Mutations at the interface between a nanobody and PqqD

The target was coenzyme PQQ synthesis protein D (PqqD) from Micromonosporaceae.

Target sequence: MSEQQTTHRVDRARVVWRQTGQEIVVLDTVGAVYYGLDRSGALLWELLVTGTPESELVARLVRDAPVDPAQARKDVHTFLTELRRHGLLEPV

Starting nanobody, numbered sequentially along the chain: EVQLQASGGGLVQAGGSLRLSCAASGRTSSIRRSAWFRQAPGKEREFVTAIIGSSGRTSYTDSVKGRFTISRDNAKNTVYLEMNSLKPEDTAVYYCATSTRFIYIGEGEQSQYDYWGQGTQVTVSS

Backbone model:
């Protein structure tokens, strides 16, 4: 019996973005709102551009922003919740 | 969790200077942005300045540009507000605030900050 994870993907029909240093600026072209992603948000965004399960996002934070796995899971959950609240990810 | 302790307020004559401190404890490595807000009697809390943790980029409300400077000492987990050329209209309770979120819309919105200090009073006499 397999456990399938949702693939989370940036809604490329809605947003454009540009790297600026270690951060990313995202424009929601429908809502005309700019968002900033800090270094950690930018790292996760790169995975979200091609599509990724939540477990891969957690693994990336554990590896590159040395934080314990429990905190990484909370941070990823919060990040995905905010992205969906703003409509920046493809509907699941 | 993150706890914040603001200090350094006091009474000063117009044209004077003060330095406020905001010491953070708890999950301080999770802090992504820090800001100062202020609330004058009978007014809504308003944005003063912010500093972005990863880049060190700063922003200021127009009325304090050139007079106030935000800075950070990561070793002490403390954010500072240097206030120069103080005016009576700067009189307020000053609150520090932090966010642990990876995404933000703007530094000036109170809802973007998750943790708040208790405030420190600044009184500028004419």

All structures and binding effects described here were predicted by computation, and none was measured.

The first mutant combined Arg27Ser in the nanobody's CDR1 loop with Tyr104His in CDR3. Arg27 had rested against target Gln71, while Tyr104 had hydrogen-bonded to target Glu23 and, backbone to backbone, to target Gly36. This variant was predicted to bind far less strongly, so the starting design remained the template. Ser27 made no lasting contact, His104 bonded to target Asp38 instead, and binder Phe102 lost its backbone bond to that aspartate. Disturbed backbone pairing may have contributed.

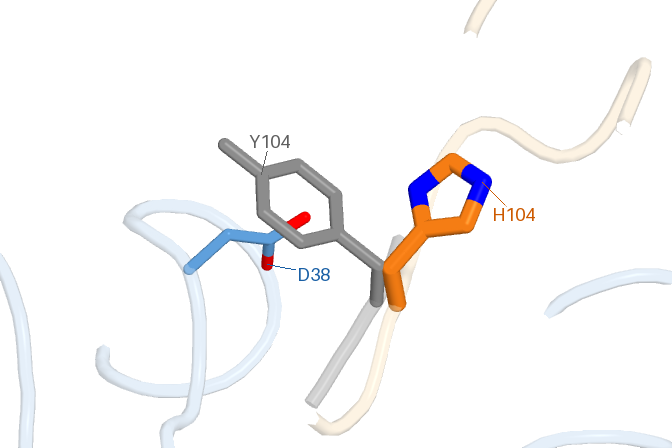
Tyr104His near target Asp38, with the old binder laid onto the new pose, the old side chain gray, the new one orange and the target residue blue. Here and below, any dashes link polar atoms that lie close in one sampled model; a bond that most other predictions lack is treated as absent in the text.

Phe102Met and Gln112Asp both lay in CDR3. Gln112 had no stable partner, but Phe102 occupied a pocket formed by target Ser40, Gly41, Leu44, Leu61, Asp75 and Phe79. The binder's predicted grip stayed about as it was, and the template was kept. Met102 retained the backbone bond and most of the pocket, though not target Leu61, and Asp112 remained unengaged. A flexible hydrophobic chain could apparently stand in for the ring.

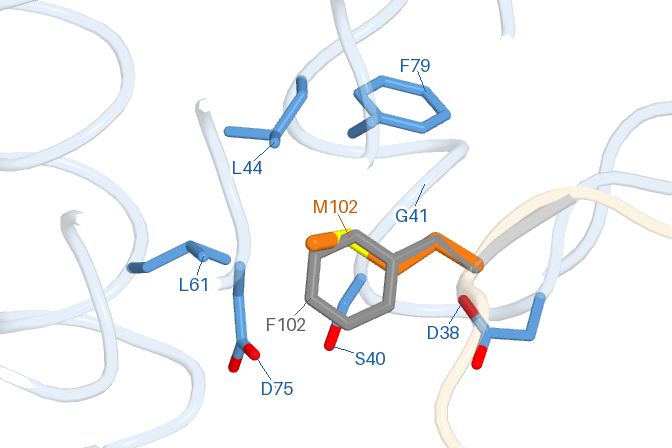
Phe102Met among target Asp38, Ser40, Gly41, Leu44, Leu61, Asp75 and Phe79.

Arg27Tyr, Arg32Gln and Phe102Gly replaced the contact with target Gln71, a CDR1 arginine bonded to target Asp38 and Ser40, and the pocket residue. In the model, these mutations seemed highly unfavorable to binding. No reliable bound arrangement emerged, so the contacts offered no explanation, although glycine would presumably leave the pocket empty.

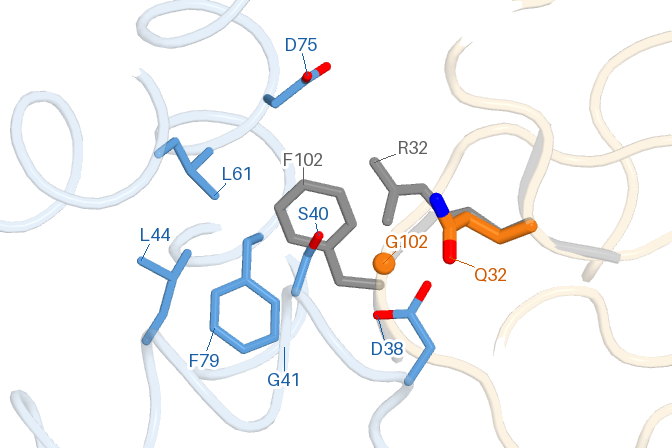
Phe102Gly and Arg32Gln laid onto the earlier design's pose, near target Asp38, Ser40, Leu44 and Phe79.

Phe102Tyr added a hydroxyl to the pocket residue, and Ile105Leu reshaped a CDR3 side chain lying on target Tyr35. With both made, binding was expected to be much poorer. Tyr102 nevertheless kept the pocket contacts and hydrogen-bonded to target Asp75, and Leu105 also reached target Val33, while binder Arg27 left target Gln71. Burying a hydroxyl may have been costly, but the contacts did not explain so large a loss.

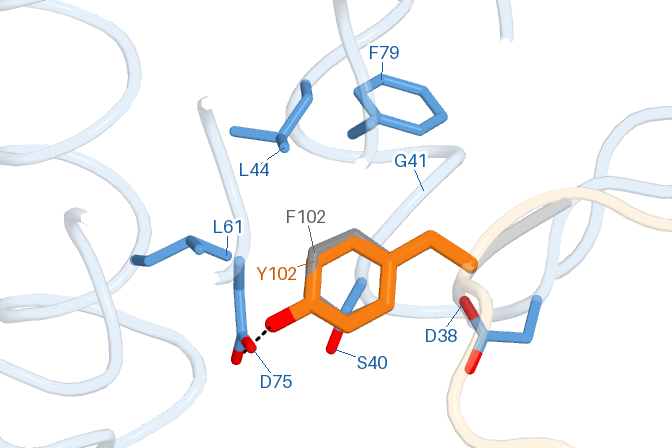
Phe102Tyr with target Ser40, Leu44, Leu61, Asp75 and Phe79.

Ile52Tyr in CDR2 accompanied Phe102Ser and Ile103Ser. Ile52 had only grazed target Glu23, whereas Ile103, next to the pocket residue, had lain against target Tyr35, Leu37, Phe79 and Glu82. Once these mutations were made, the predicted interaction was severely undermined. The binder could not be placed with confidence, plausibly because small polar serines could not replace its hydrophobic anchors.

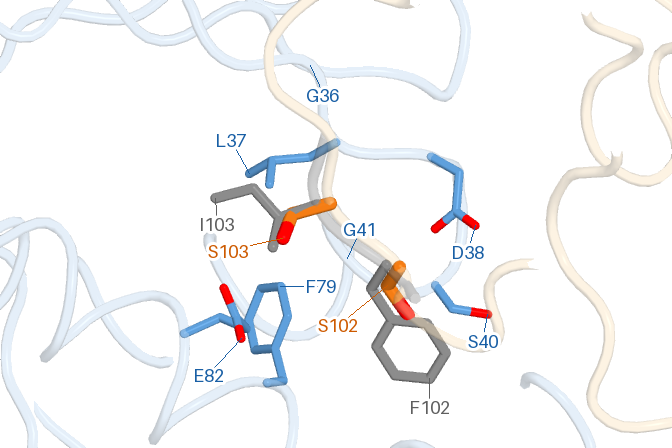
Phe102Ser and Ile103Ser with target Leu37, Asp38, Ser40, Phe79 and Glu82.

Phe102Leu and Ile103Phe kept both anchors hydrophobic but moved the aromatic ring from the pocket to the position facing target Tyr35. The variant was computed to bind far less strongly. Leu102 lacked the contacts with target Gly41 and Leu44 and the backbone bond to target Asp38, while Phe103 extended to target Leu83 and His86. Binder Arg32 switched its salt bridge from target Asp38 to Asp75. Shape therefore seemed to matter as well as hydrophobicity.

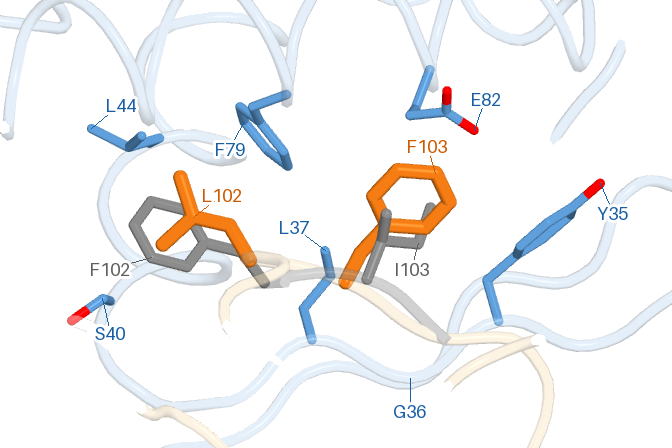
Phe102Leu and Ile103Phe among target Tyr35, Leu37, Ser40, Leu44, Phe79 and Glu82.

Arg32Ala removed the side chain that formed a salt bridge with target Asp38 and a hydrogen bond with target Ser40, and Ser55Arg enlarged a CDR2 residue skimming target Glu23. The modelled grip was thereby loosened. Ala32 merely rested on target Asp38, Arg55 brushed target Gly21 and Gln22, and binder Tyr104 lost its bond to target Glu23. The lost polar bonds probably went uncompensated.

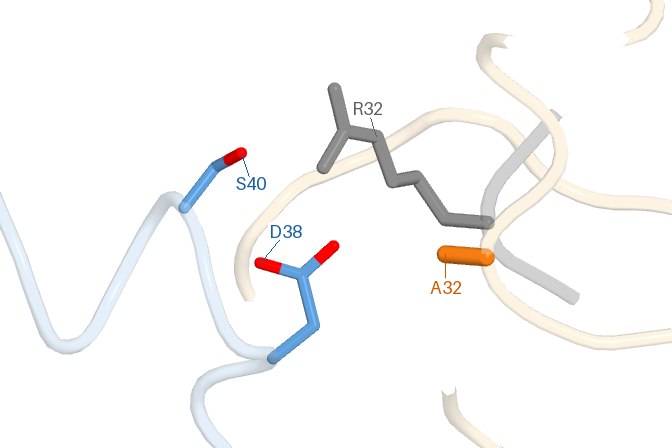
Arg32Ala beside target Asp38 and Ser40.

Arg32His, Gly53Trp and Phe102Met changed the same arginine, a CDR2 glycine without a lasting contact, and the pocket residue. The combination appeared favorable to predicted binding and became the template. His32 hydrogen-bonded to target Asp38, Met102 filled the pocket without the backbone bond, and Trp53 found no steady partner. Binder Ser30 gained a hydrogen bond to target Asp75, binder Arg33 a salt bridge to target Asp38, and binder Ser54 a contact with target Arg39. A resettling of CDR1 and CDR2 may have produced the gain, which could not be assigned to any one mutation.

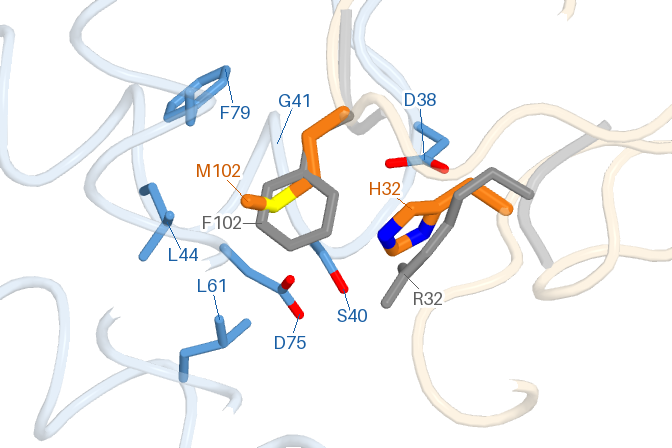
Phe102Met and Arg32His with target Asp38, Ser40, Leu44, Asp75 and Phe79.

Arg101Ser and Tyr104Asn flanked the CDR3 anchors. In the new template, Arg101 only grazed target Asp38, and Tyr104 bonded to target Glu23 and Gly36 while touching target Leu37. With these mutations, binding was predicted to be better, and both were carried forward. Ser101 hydrogen-bonded to target Glu82, and Asn104 kept the backbone pairing with target Gly36. Binder Ile103 exchanged target Leu37 for Glu82 and Leu83, and binder Met102 left target Leu61. Smaller neighbors may have let Ile103 settle against the target helix.

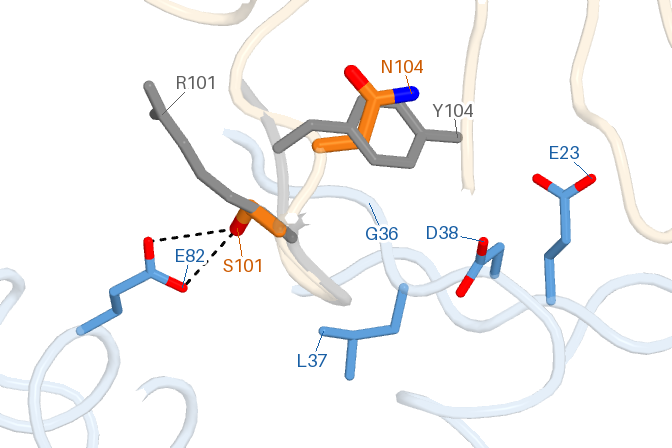
Tyr104Asn and Arg101Ser with target Glu23, Gly36, Leu37, Asp38 and Glu82.

Ile103Met was paired with Gly106Ile. Ile103 now lay against target Tyr35, Phe79, Glu82 and Leu83, while Gly106, further along CDR3, had no stable contact. Once both were changed, the computed interaction was greatly weakened. Ile106 spread over target Val25 and Tyr34 to Gly36, bonding to the Tyr34 backbone, but Met103 exchanged target Phe79 for Leu37, and binder Arg33 lost its salt bridge. The longer strand pairing apparently did not repay the changes elsewhere.

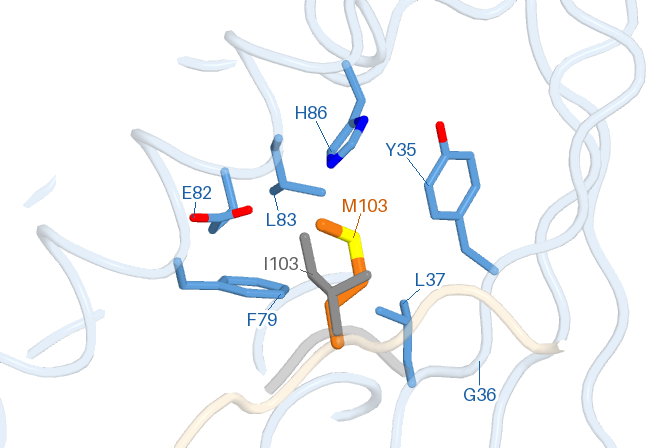
Ile103Met among target Tyr35, Leu37, Phe79, Glu82 and Leu83.

Asn104Tyr with Gly106Ile restored tyrosine opposite target Gly36 and again replaced the unengaged glycine. This variant was predicted to bind less strongly than the template. Tyr104 kept the backbone pairing and Ile106 made the same strand contacts as before, but binder Arg33 parted from target Asp38 and binder Ile103 from target Leu83. Engaging more of the strand may have drawn the loop from a better position.

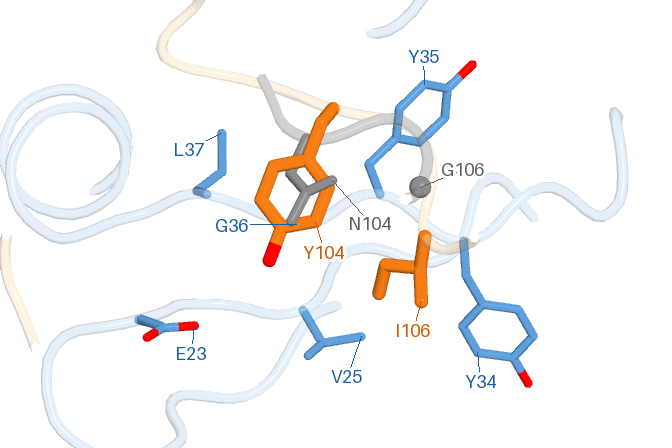
Asn104Tyr and Gly106Ile with target Glu23, Val25, Tyr34, Tyr35, Gly36 and Leu37.

Ile103Met, Asn104Tyr and Gly106Ile were then combined, altering the anchor on target Tyr35 and Phe79, the partner of target Gly36 and the free glycine. Placed in the template, they seemed strongly unfavorable to modelled binding. Met103 kept the isoleucine's partners, yet binder Arg27 and Ser30 lost their bonds to target Asp75, and binder Arg33 its bridge to target Asp38. Only Ile103Met separated this mutant from the preceding, milder one, which suggested that branched isoleucine seated the binder better than flexible methionine.

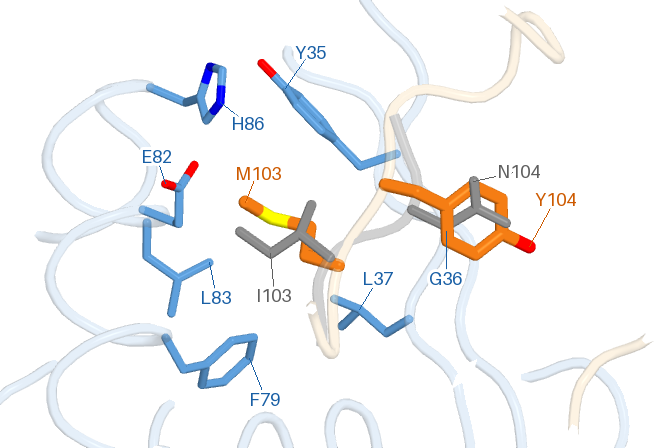
Ile103Met and Asn104Tyr with target Tyr35, Gly36, Phe79, Glu82 and Leu83.

Arg27Lys, Ser101Arg and Asn104Asp changed the residues that met target Gln71 and Asp75, target Glu82 and target Gly36, respectively. With these in place, binding was expected to be far poorer. The binder shifted, and although Arg101 formed a salt bridge with target Glu82 and Asp104 kept the backbone pairing, Lys27 held nothing and binder Ser30 and Arg33 lost their bonds. The loosening of CDR1 was a plausible cause.

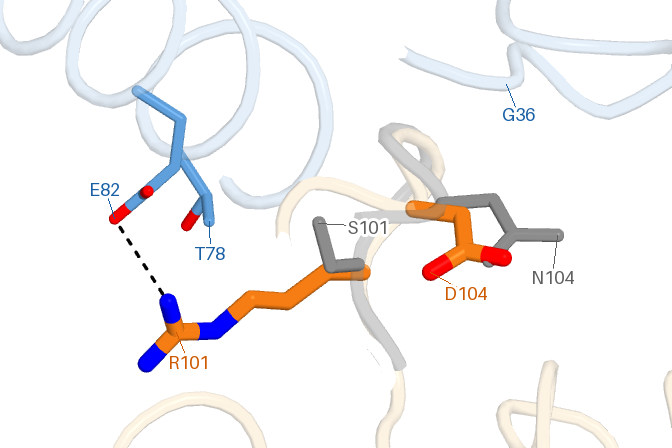
Asn104Asp and Ser101Arg beside target Gly36, Thr78 and Glu82.

Ile103Leu, Asn104Tyr and Glu109Pro affected the anchor on target Tyr35 and Phe79, the partner of target Gly36, and a CDR3 residue with no lasting contact. Once they were made, the predicted interaction was undermined. Tyr104 regained its bond to target Glu23 and Pro109 stayed unengaged, but Leu103 traded target Phe79 for Leu37, and binder Arg33 lost its salt bridge. Leucine may have fitted less well, although its effect was not isolated.

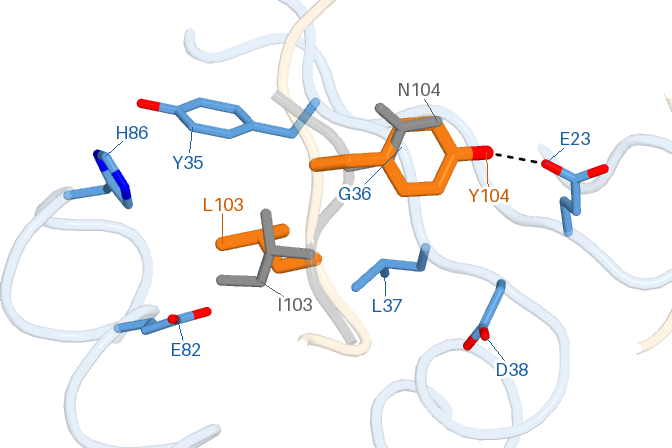
Ile103Leu and Asn104Tyr with target Glu23, Tyr35, Gly36, Leu37, Asp38 and Glu82.

Arg33Tyr, Ile52Asp and Ser54Phe surrounded target Asp38, which Arg33 had bridged, Ile52 had leaned on and Ser54 had brushed. By prediction, this variant bound less strongly. Tyr33 scarcely reached the aspartate, Phe54 had no steady partner, and Asp52 lay close to target Glu23. Removing a positive charge and adding a negative one probably suited this acidic patch poorly.

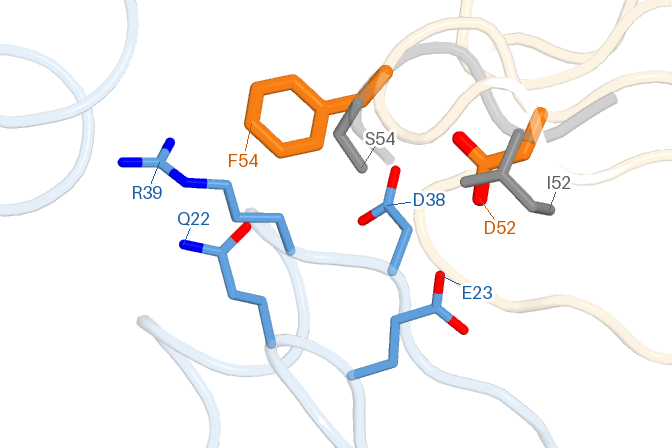
Ile52Asp and Ser54Phe near target Gln22, Glu23, Asp38 and Arg39.

Arg27Ser, Ser54Tyr and Met102Phe replaced the arginine on target Gln71 and Asp75, the serine skimming target Asp38 and Arg39, and the pocket methionine. The computed grip was thereby greatly loosened. Tyr54 bonded to target Glu23 and the backbone of target Arg39, and Phe102 filled the pocket and recovered its backbone bond, but Ser27 only grazed target Gln71. Losing the salt bridge to target Asp75 may have outweighed these gains.

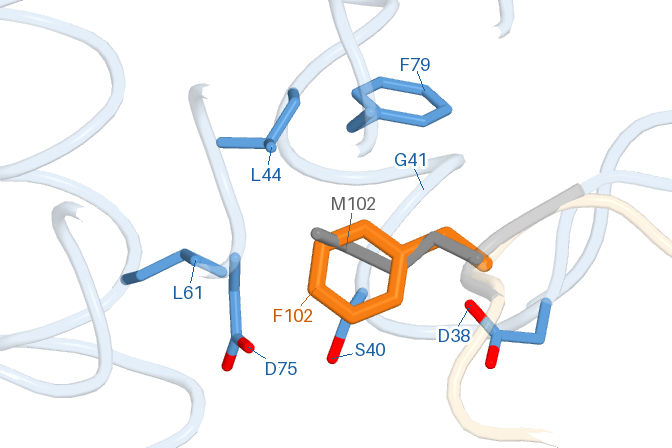
Met102Phe among target Asp38, Ser40, Gly41, Leu44, Leu61, Asp75 and Phe79.

Ile103Met and Ile105Asp changed both isoleucines lying on target Tyr35. In the template, they appeared very unfavorable to predicted binding. Met103 reached additionally to target Leu37 and His86, and Asp105 stayed on the tyrosine, but binder Arg27, Ser30 and Arg33 lost their bonds to the target's aspartates. Methionine may again have unseated the binder, and a carboxylate was probably a poor partner for an aromatic ring.

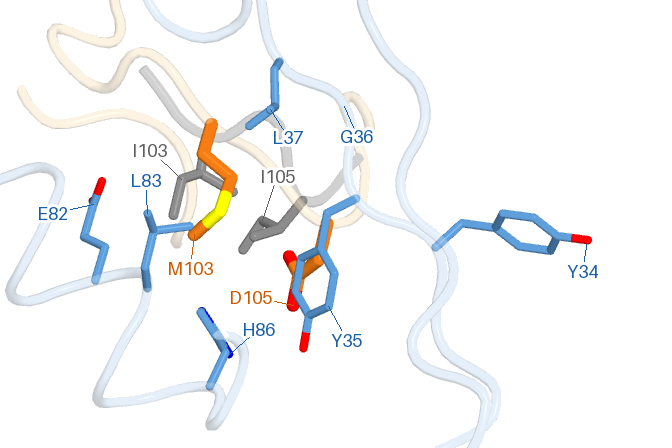
Ile103Met and Ile105Asp with target Tyr35, Leu37, Glu82, Leu83 and His86.

Arg33Leu, Ser54Asn and Asn104Leu replaced the arginine bridging target Asp38, the serine beside that aspartate, and the partner of target Gly36. With these made, binding was expected to be comparable, and the template was retained. Leu33 lost contact, but Asn54 hydrogen-bonded to target Asp38 and Ser40, perhaps making up for the salt bridge. Leu104 preserved the backbone pairing despite its nonpolar side chain.

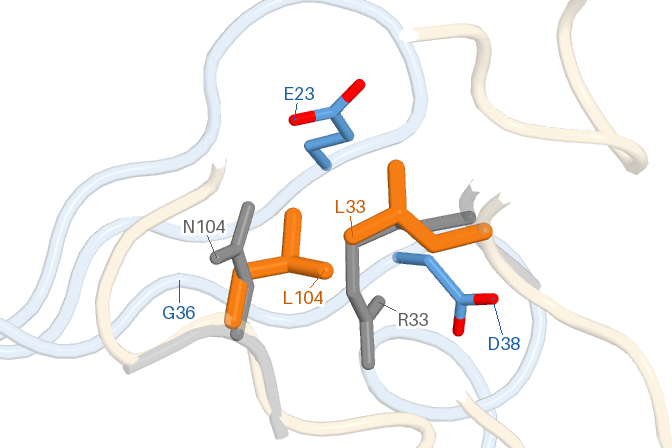
Asn104Leu and Arg33Leu with target Glu23, Gly36 and Asp38.

The best design overall carried Arg32His, Gly53Trp, Arg101Ser, Phe102Met and Tyr104Asn. It was predicted to bind far better than the starting nanobody, with a confidently modelled interface.

Final sequence: EVQLQASGGGLVQAGGSLRLSCAASGRTSSIHRSAWFRQAPGKEREFVTAIIWSSGRTSYTDSVKGRFTISRDNAKNTVYLEMNSLKPEDTAVYYCATSTSMINIGEGEQSQYDYWGQGTQVTVSS

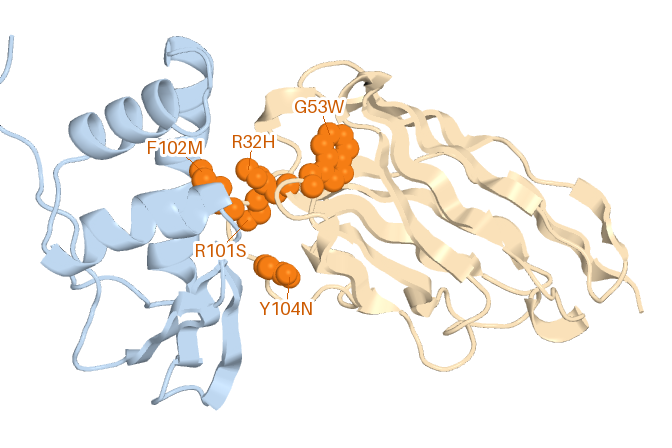
The whole final complex, with the target pale blue, the binder pale orange and the side chains that differ from the start as orange spheres.

The predictions favored a hydrophobic CDR3 core, with methionine or phenylalanine at binder position 102 in the pocket between the target's helices, isoleucine at 103 against target Tyr35, Phe79 and Leu83, and isoleucine at 105 on the same tyrosine. Serine at 101, bonded to target Glu82, did well together with asparagine at 104, where several side chains supported backbone pairing with target Gly36. Around this core, basic and hydrogen-bonding residues met the target's acidic groups: binder Arg27 and Ser30 at target Asp75, binder Arg33 at target Asp38, and binder Ser55 and Arg57 at target Glu23. Arg33 appeared replaceable when another donor reached its partner.

The predictions disfavored mutants that replaced binder Arg27 or Ile103, put glycine, serine, leucine or tyrosine at 102, placed isoleucine at 106, or introduced aspartate at 52, 104 or 105, although all of these came with other mutations. Added contacts alone were a poor guide, and predicted binding was best when the CDR3 anchors fitted and CDR1 kept its polar hold on the target.